# A nanobody on the sheet of YbeY

The surface this nanobody covers is a stretch of β-sheet, with an adjoining helix and loops, on the endoribonuclease YbeY from Chlamydiota. Acidic side chains lie across the sheet, with histidines and hydrophobic residues beside them. Every structure and binding effect described here comes from computation, with no measurement behind it.

Target sequence: MPDPVIPINHMQIHIGINDRQNTLDIDPDAVRKTVVLTLKQEGVHADELEIHFVTTKEICDLHSEYFDDPSSTDCITLPIDPPNTIPYCLLGEVFVCPETAIEYANNHGTDPYQETTLYVVHCILHLLGYTDTEPDAITAMRAAEKRIINTLVSHNAMIHAKTKEAQ

Starting nanobody: QVQLVESGGGLVQPGGRLRLSCAASGFDASKDRMQWYRQSPGTERELVAAILVLLGLADYGDSVKGRFTISRDNAKTTVYLEMNSLKPEDTATYYCSARRPGEHYWGRGTQVTVSS

Numbering runs sequentially along each chain, without an antibody numbering scheme. Every replacement is in the binder.

## The sheet and its neighboring loops

Replacing L with T at position 52 and D with L at position 59 should weaken binding. In the starting design, both CDR2 residues rest against target E50, and D59 hydrogen bonds to target H14. The variant has no reliable pose. Leucine cannot make that bond and threonine offers less packing surface, so either could be responsible.

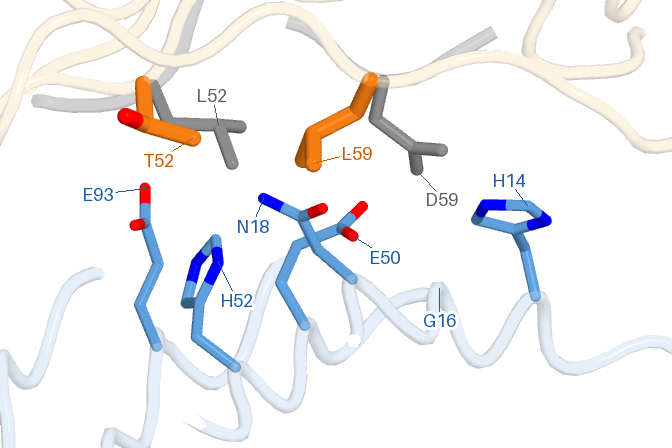
L to T at 52 and D to L at 59 near target H14, E50 and H52, with old side chains gray, new ones orange and target residues blue. Only one of the repeated predictions is pictured each time, with dashes for its possible hydrogen bonds; only those that persist from model to model count as bonds in the text.

Between the best design so far and a variant with V to K at position 53, neither is clearly the better predicted binder. The valine makes no lasting contact, and the lysine only grazes target Y66 and E93. A positive charge near an acidic surface apparently adds little without a settled partner. Valine stays.

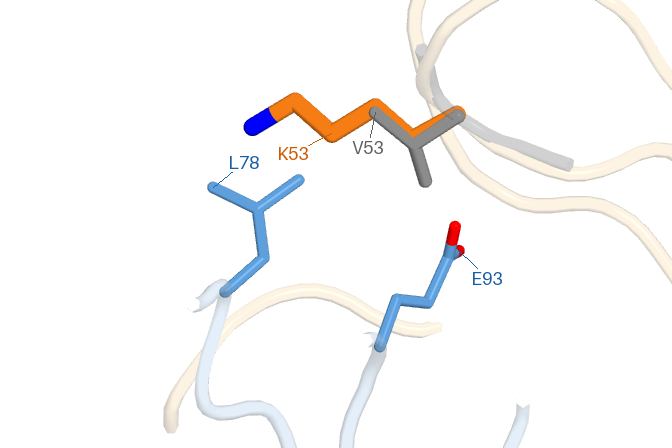
V to K at 53, with target L78 and E93.

Compared with the best design so far, the binder carrying Q to Y at position 35 shows a predicted loss of affinity. This CDR1 glutamine just brushes target L90, and with tyrosine the model finds no convincing pose. A large, rigid ring may not fit here.

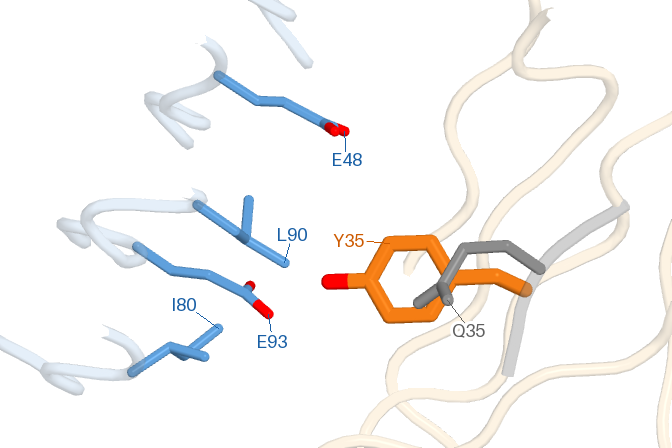
Q to Y at 35, with target E48, I80, L90 and E93.

Judged against the best design so far, R to D at position 99 with H to L at position 104 diminishes computed binding. In CDR3, R99 forms a salt bridge with target D81 and lies against target L90, while H104 skims target Y88. The variant's placement is uncertain. An aspartate could repel D81, though the leucine may share the blame.

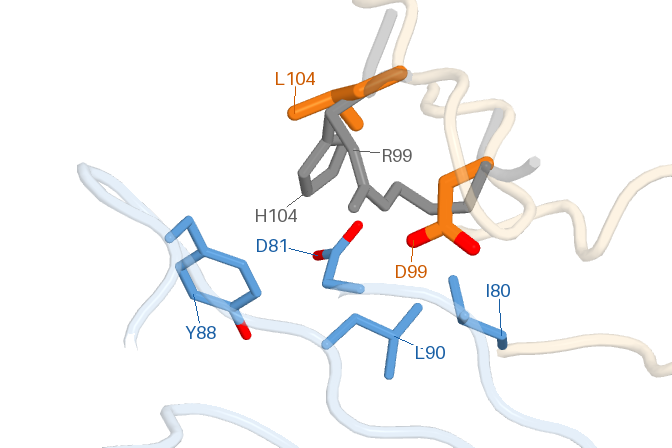
R to D at 99 and H to L at 104, laid onto the earlier pose, with target I80, D81, Y88 and L90.

Taken together, D to T at position 59 and H to F at position 104 appear to disfavor binding in the model. Again no dependable pose emerges. Threonine may be unable to reproduce the bond from D59 to target H14, and phenylalanine lacks histidine's polar nitrogens, but the pair cannot separate these effects.

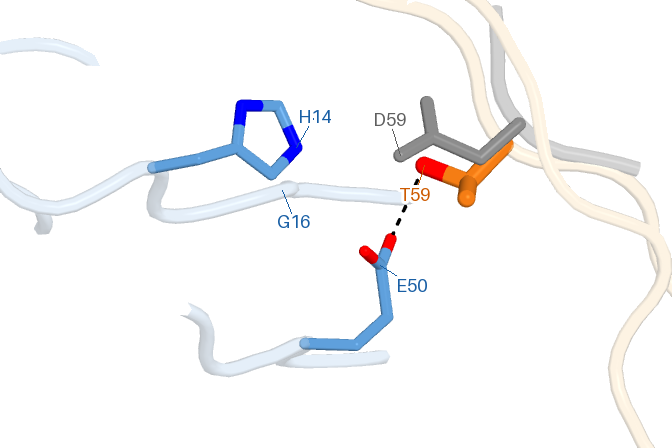
D to T at 59, with target H14, G16 and E50.

Here is what L to K at position 52 with P to S at position 101 does: it lowers predicted affinity. L52 packs against target E50, and P101 lightly touches target P79 and I80. Although lysine looks like a natural partner for glutamate, the variant finds no trustworthy pose. Position 52 may need leucine's shape, or serine may loosen CDR3.

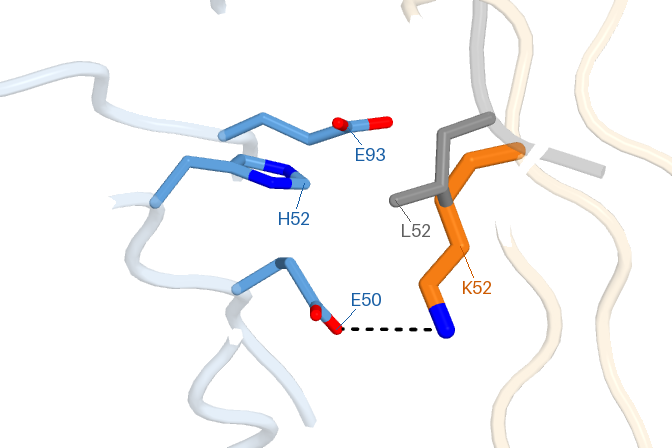
L to K at 52, with target E50, H52 and E93.

## CDR2, CDR3 and the edges of the sheet

Replacing L with G at position 57 should make binding much tighter. The leucine leans on target R20, whereas glycine has no steady contact. Binder L55 now takes up packing against R20, and D59 gains packing against target H14. Removing a side chain and freeing the backbone probably lets CDR2 settle more closely. This variant becomes the best design so far.

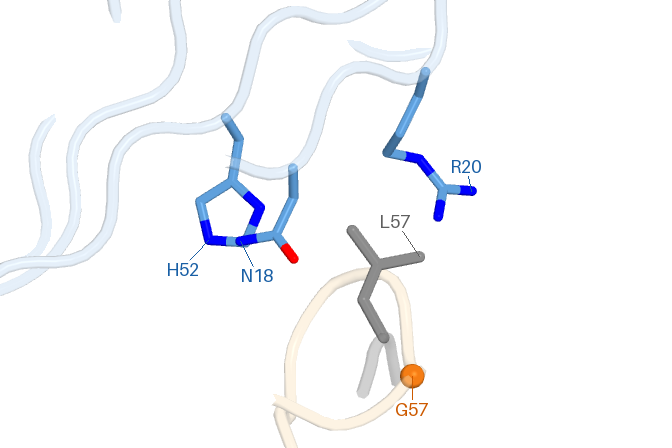
L to G at 57, with target N18, R20 and H52.

Of the best design so far and a variant with L to Y at position 54, neither has a clear predicted edge. Leucine sits against target L62, Y66 and F95. Tyrosine keeps Y66 and F95 and exchanges L62 for L78. This hydrophobic patch seems to accept either shape, and leucine is retained.

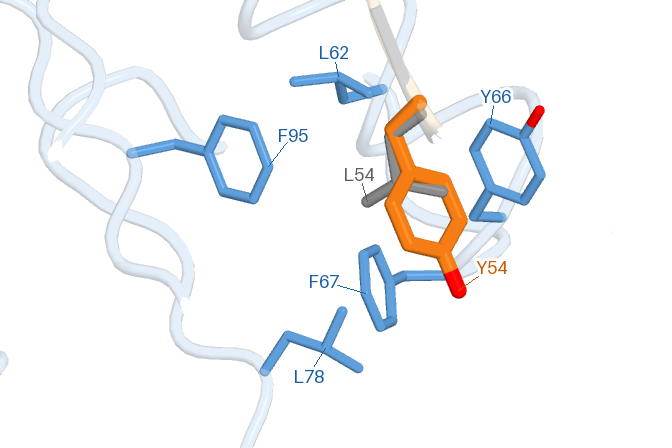
L to Y at 54, with target L62, Y66, L78 and F95.

Relative to the best design so far, the binder with P to Y at position 101 and H to Y at position 104 loses predicted affinity. H104 now packs against and hydrogen bonds to target D81, and tyrosine does both too. At 101, glancing contacts with target L78, P79 and I80 shrink to P79 alone, while binder L52 gains contact with target H52. These small changes do not readily explain the loss, though proline's rigidity may matter.

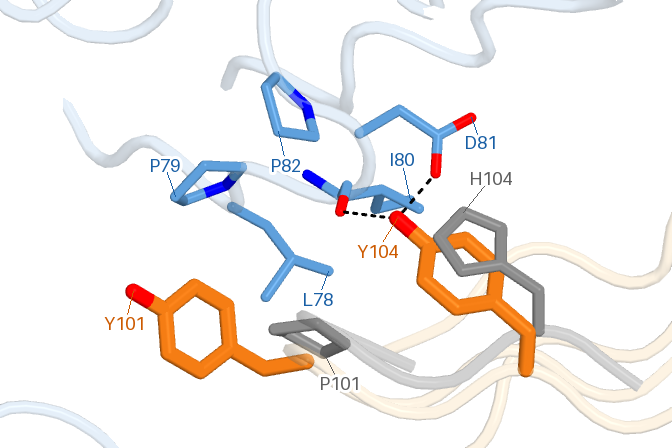
P to Y at 101 and H to Y at 104, with target L78, P79, I80 and D81.

Judged against the best design so far, A to P at position 58 with H to D at position 104 reduces modelled binding. Position 58 has no steady contact in either form. D104 gives up the histidine's hydrogen bond and packing with target D81, as one might expect when two acids meet. Binder D59 also stops packing against target H14, perhaps because the neighboring proline constrains the backbone.

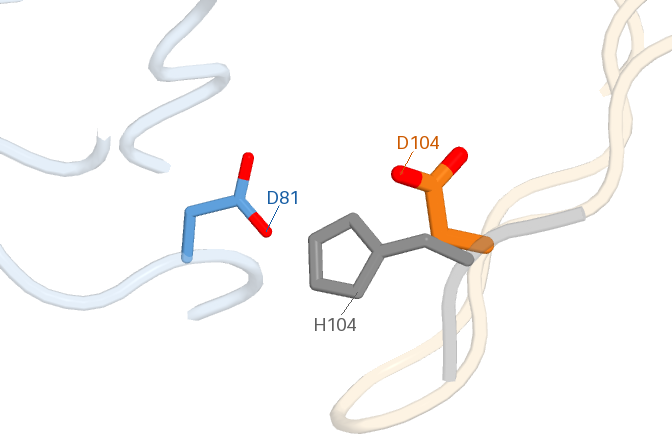
H to D at 104, with target D81.

Taken together, V to K at position 53 and L to E at position 55 appear to favor binding in the prediction. The pose shifts. Where valine had no lasting contact, K53 lays its chain along target L62 and Y66 and forms a salt bridge with E65 on that helix. Position 55 trades packing against target R20, V54, E58, L62 and F95 for a hydrogen bond to R20 involving the backbone.

Elsewhere, binder Y37, L52 and L54 gain packing against target E48, H52 and R20, respectively, while binder R33 leaves target L90 and binder L54 leaves target Y66. Since K53 alone made little difference before G57 was present, its value seems to depend on the surrounding loop. Both replacements are carried forward.

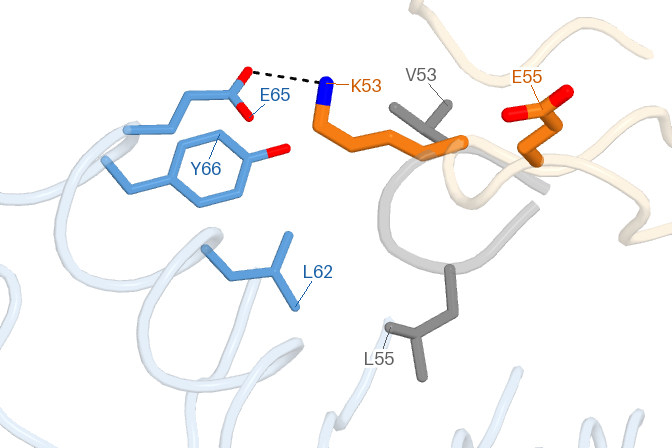
V to K at 53 and L to E at 55, with the old binder laid onto the new pose, beside target L62, E65 and Y66.

Here is what Q to G at position 35 with R to P at position 99 does: it raises computed affinity. Neither residue at 35 holds a contact. Position 99 gives up its salt bridge with target D81 and its packing against L90, and the proline rests on target I80. Binder R33 and H104 now pack against L90, although R33 loses its bridge to target E93 and binder D59 comes near the like charge of target E48.

The smaller side chains may let the surfaces fit better, but neither replacement can be credited alone. The positive charge at 99 is evidently dispensable here. Both replacements join the best design so far.

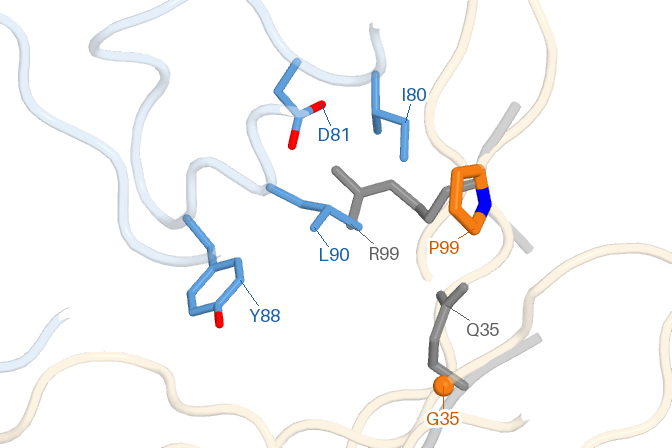
Q to G at 35 and R to P at 99, with target I80, D81, Y88 and L90.

## The central strands and the helix

Replacing L with I at position 52 should weaken binding. Both isomers pack against target N18, E50 and H52, and binder K53 even gains contact with target F95, so the contacts do not explain the result. Isoleucine branches closer to the backbone and may fit less comfortably. A preference for leucine's shape would also agree with the threonine and lysine variants.

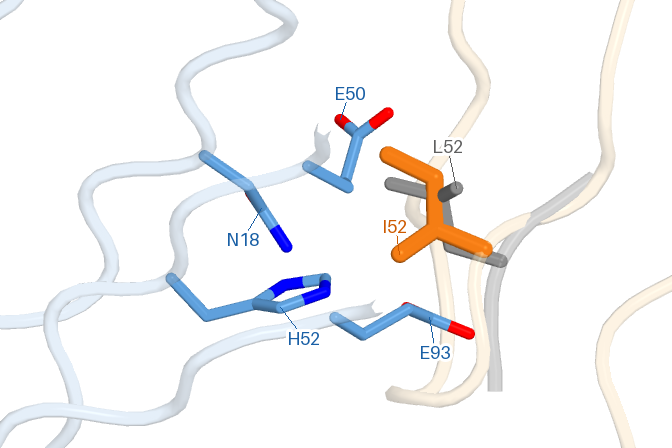
L to I at 52, with target N18, E50 and H52.

Between the best design so far and a variant with R to S at position 33 and D to N at position 59, the former is by far the better predicted binder. R33 forms salt bridges with target E48 and E50 and packs against L90. In the variant's different pose, serine only hydrogen bonds to target E93. N59 touches target E48 but loses the bond to H14 and the packing against H14 and E50. Easing the aspartate's likely repulsion from the target's glutamates apparently cannot repay these combined losses.

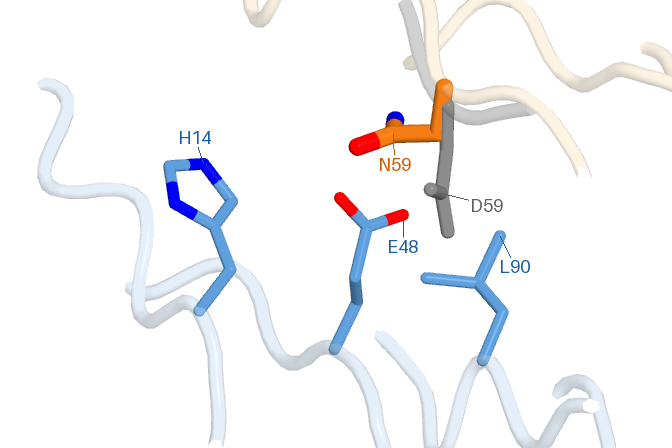
D to N at 59, with the old binder laid onto the new pose, beside target H14, E48 and L90.

Compared with the best design so far, the binder carrying K to H at position 53 and D to G at position 59 shows a large predicted loss of affinity. H53 leaves target L62, E65 and Y66, instead packing against L78 and E93 and hydrogen bonding to E93. G59 retains none of the aspartate's contacts. The new hydrogen bonding seems a poor exchange for holds on both the helix and target H14.

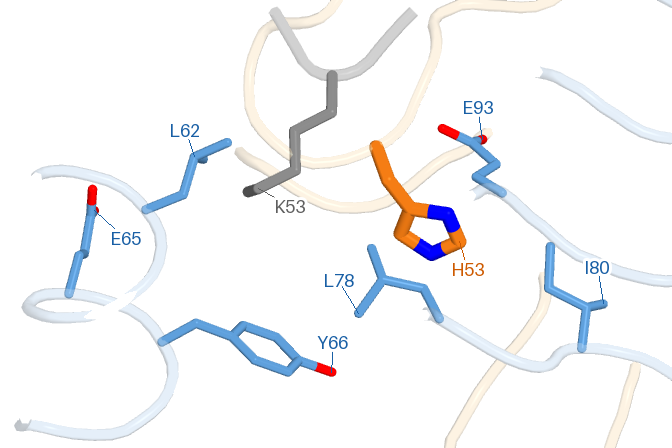
K to H at 53, with target L62, E65, Y66, L78 and E93.

Judged against the best design so far, K to G at position 53 diminishes predicted binding. Glycine loses the lysine's packing and salt bridge on the helix, and binder L54 loses target R20. Binder K31 picks up target E65 and binder R33 regains target E93, apparently without compensating. This single replacement supports a real contribution from K53 in this setting.

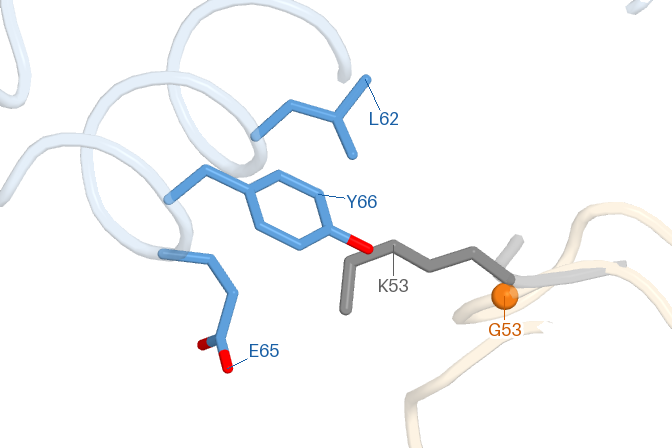
K to G at 53, with target L62, E65 and Y66.

## What this surface asks of a binder

The best design overall carries Q to G at 35, V to K at 53, L to E at 55, L to G at 57 and R to P at 99. It is predicted to bind far better than the start, with a confidently modelled interface.

Final nanobody: QVQLVESGGGLVQPGGRLRLSCAASGFDASKDRMGWYRQSPGTERELVAAILKLEGGADYGDSVKGRFTISRDNAKTTVYLEMNSLKPEDTATYYCSAPRPGEHYWGRGTQVTVSS

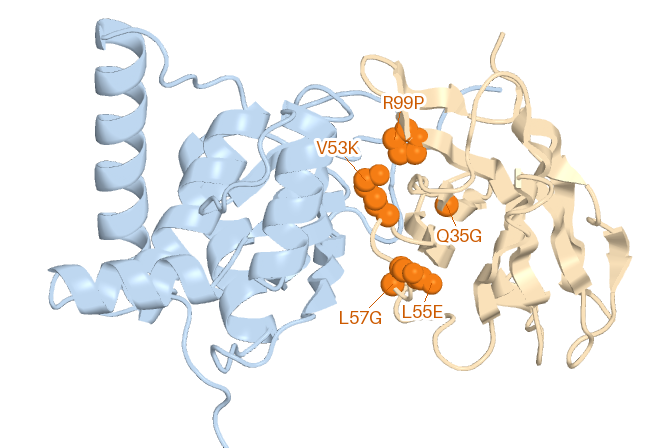
The whole final complex, with the target pale blue, the binder pale orange and side chains that differ from the start as orange spheres.

On the sheet, the predictions favor binder R33 facing target E48 and E50, leucine at 52 against target N18, E50 and H52, and D59 bonded to target H14. Toward the helix, they favor lysine at 53 reaching target E65, in the company of E55 and G57, and leucine or tyrosine at 54 against target F95. At the loops, they favor H104 against target D81, with G35 and P99 as a pair. The evidence for R33, D59 and H104 comes only from paired replacements. The binder's framework adds Y37 and L47 at target E48, and R45 and W106 at target Y88.

The predictions argue against bulk at 35 or 57, even a conservative swap at 52, and probably acids at 99 or 104 near target D81. Acidic as this surface is, they favor charges that reach a specific partner, with enough room around them for the loops to fit.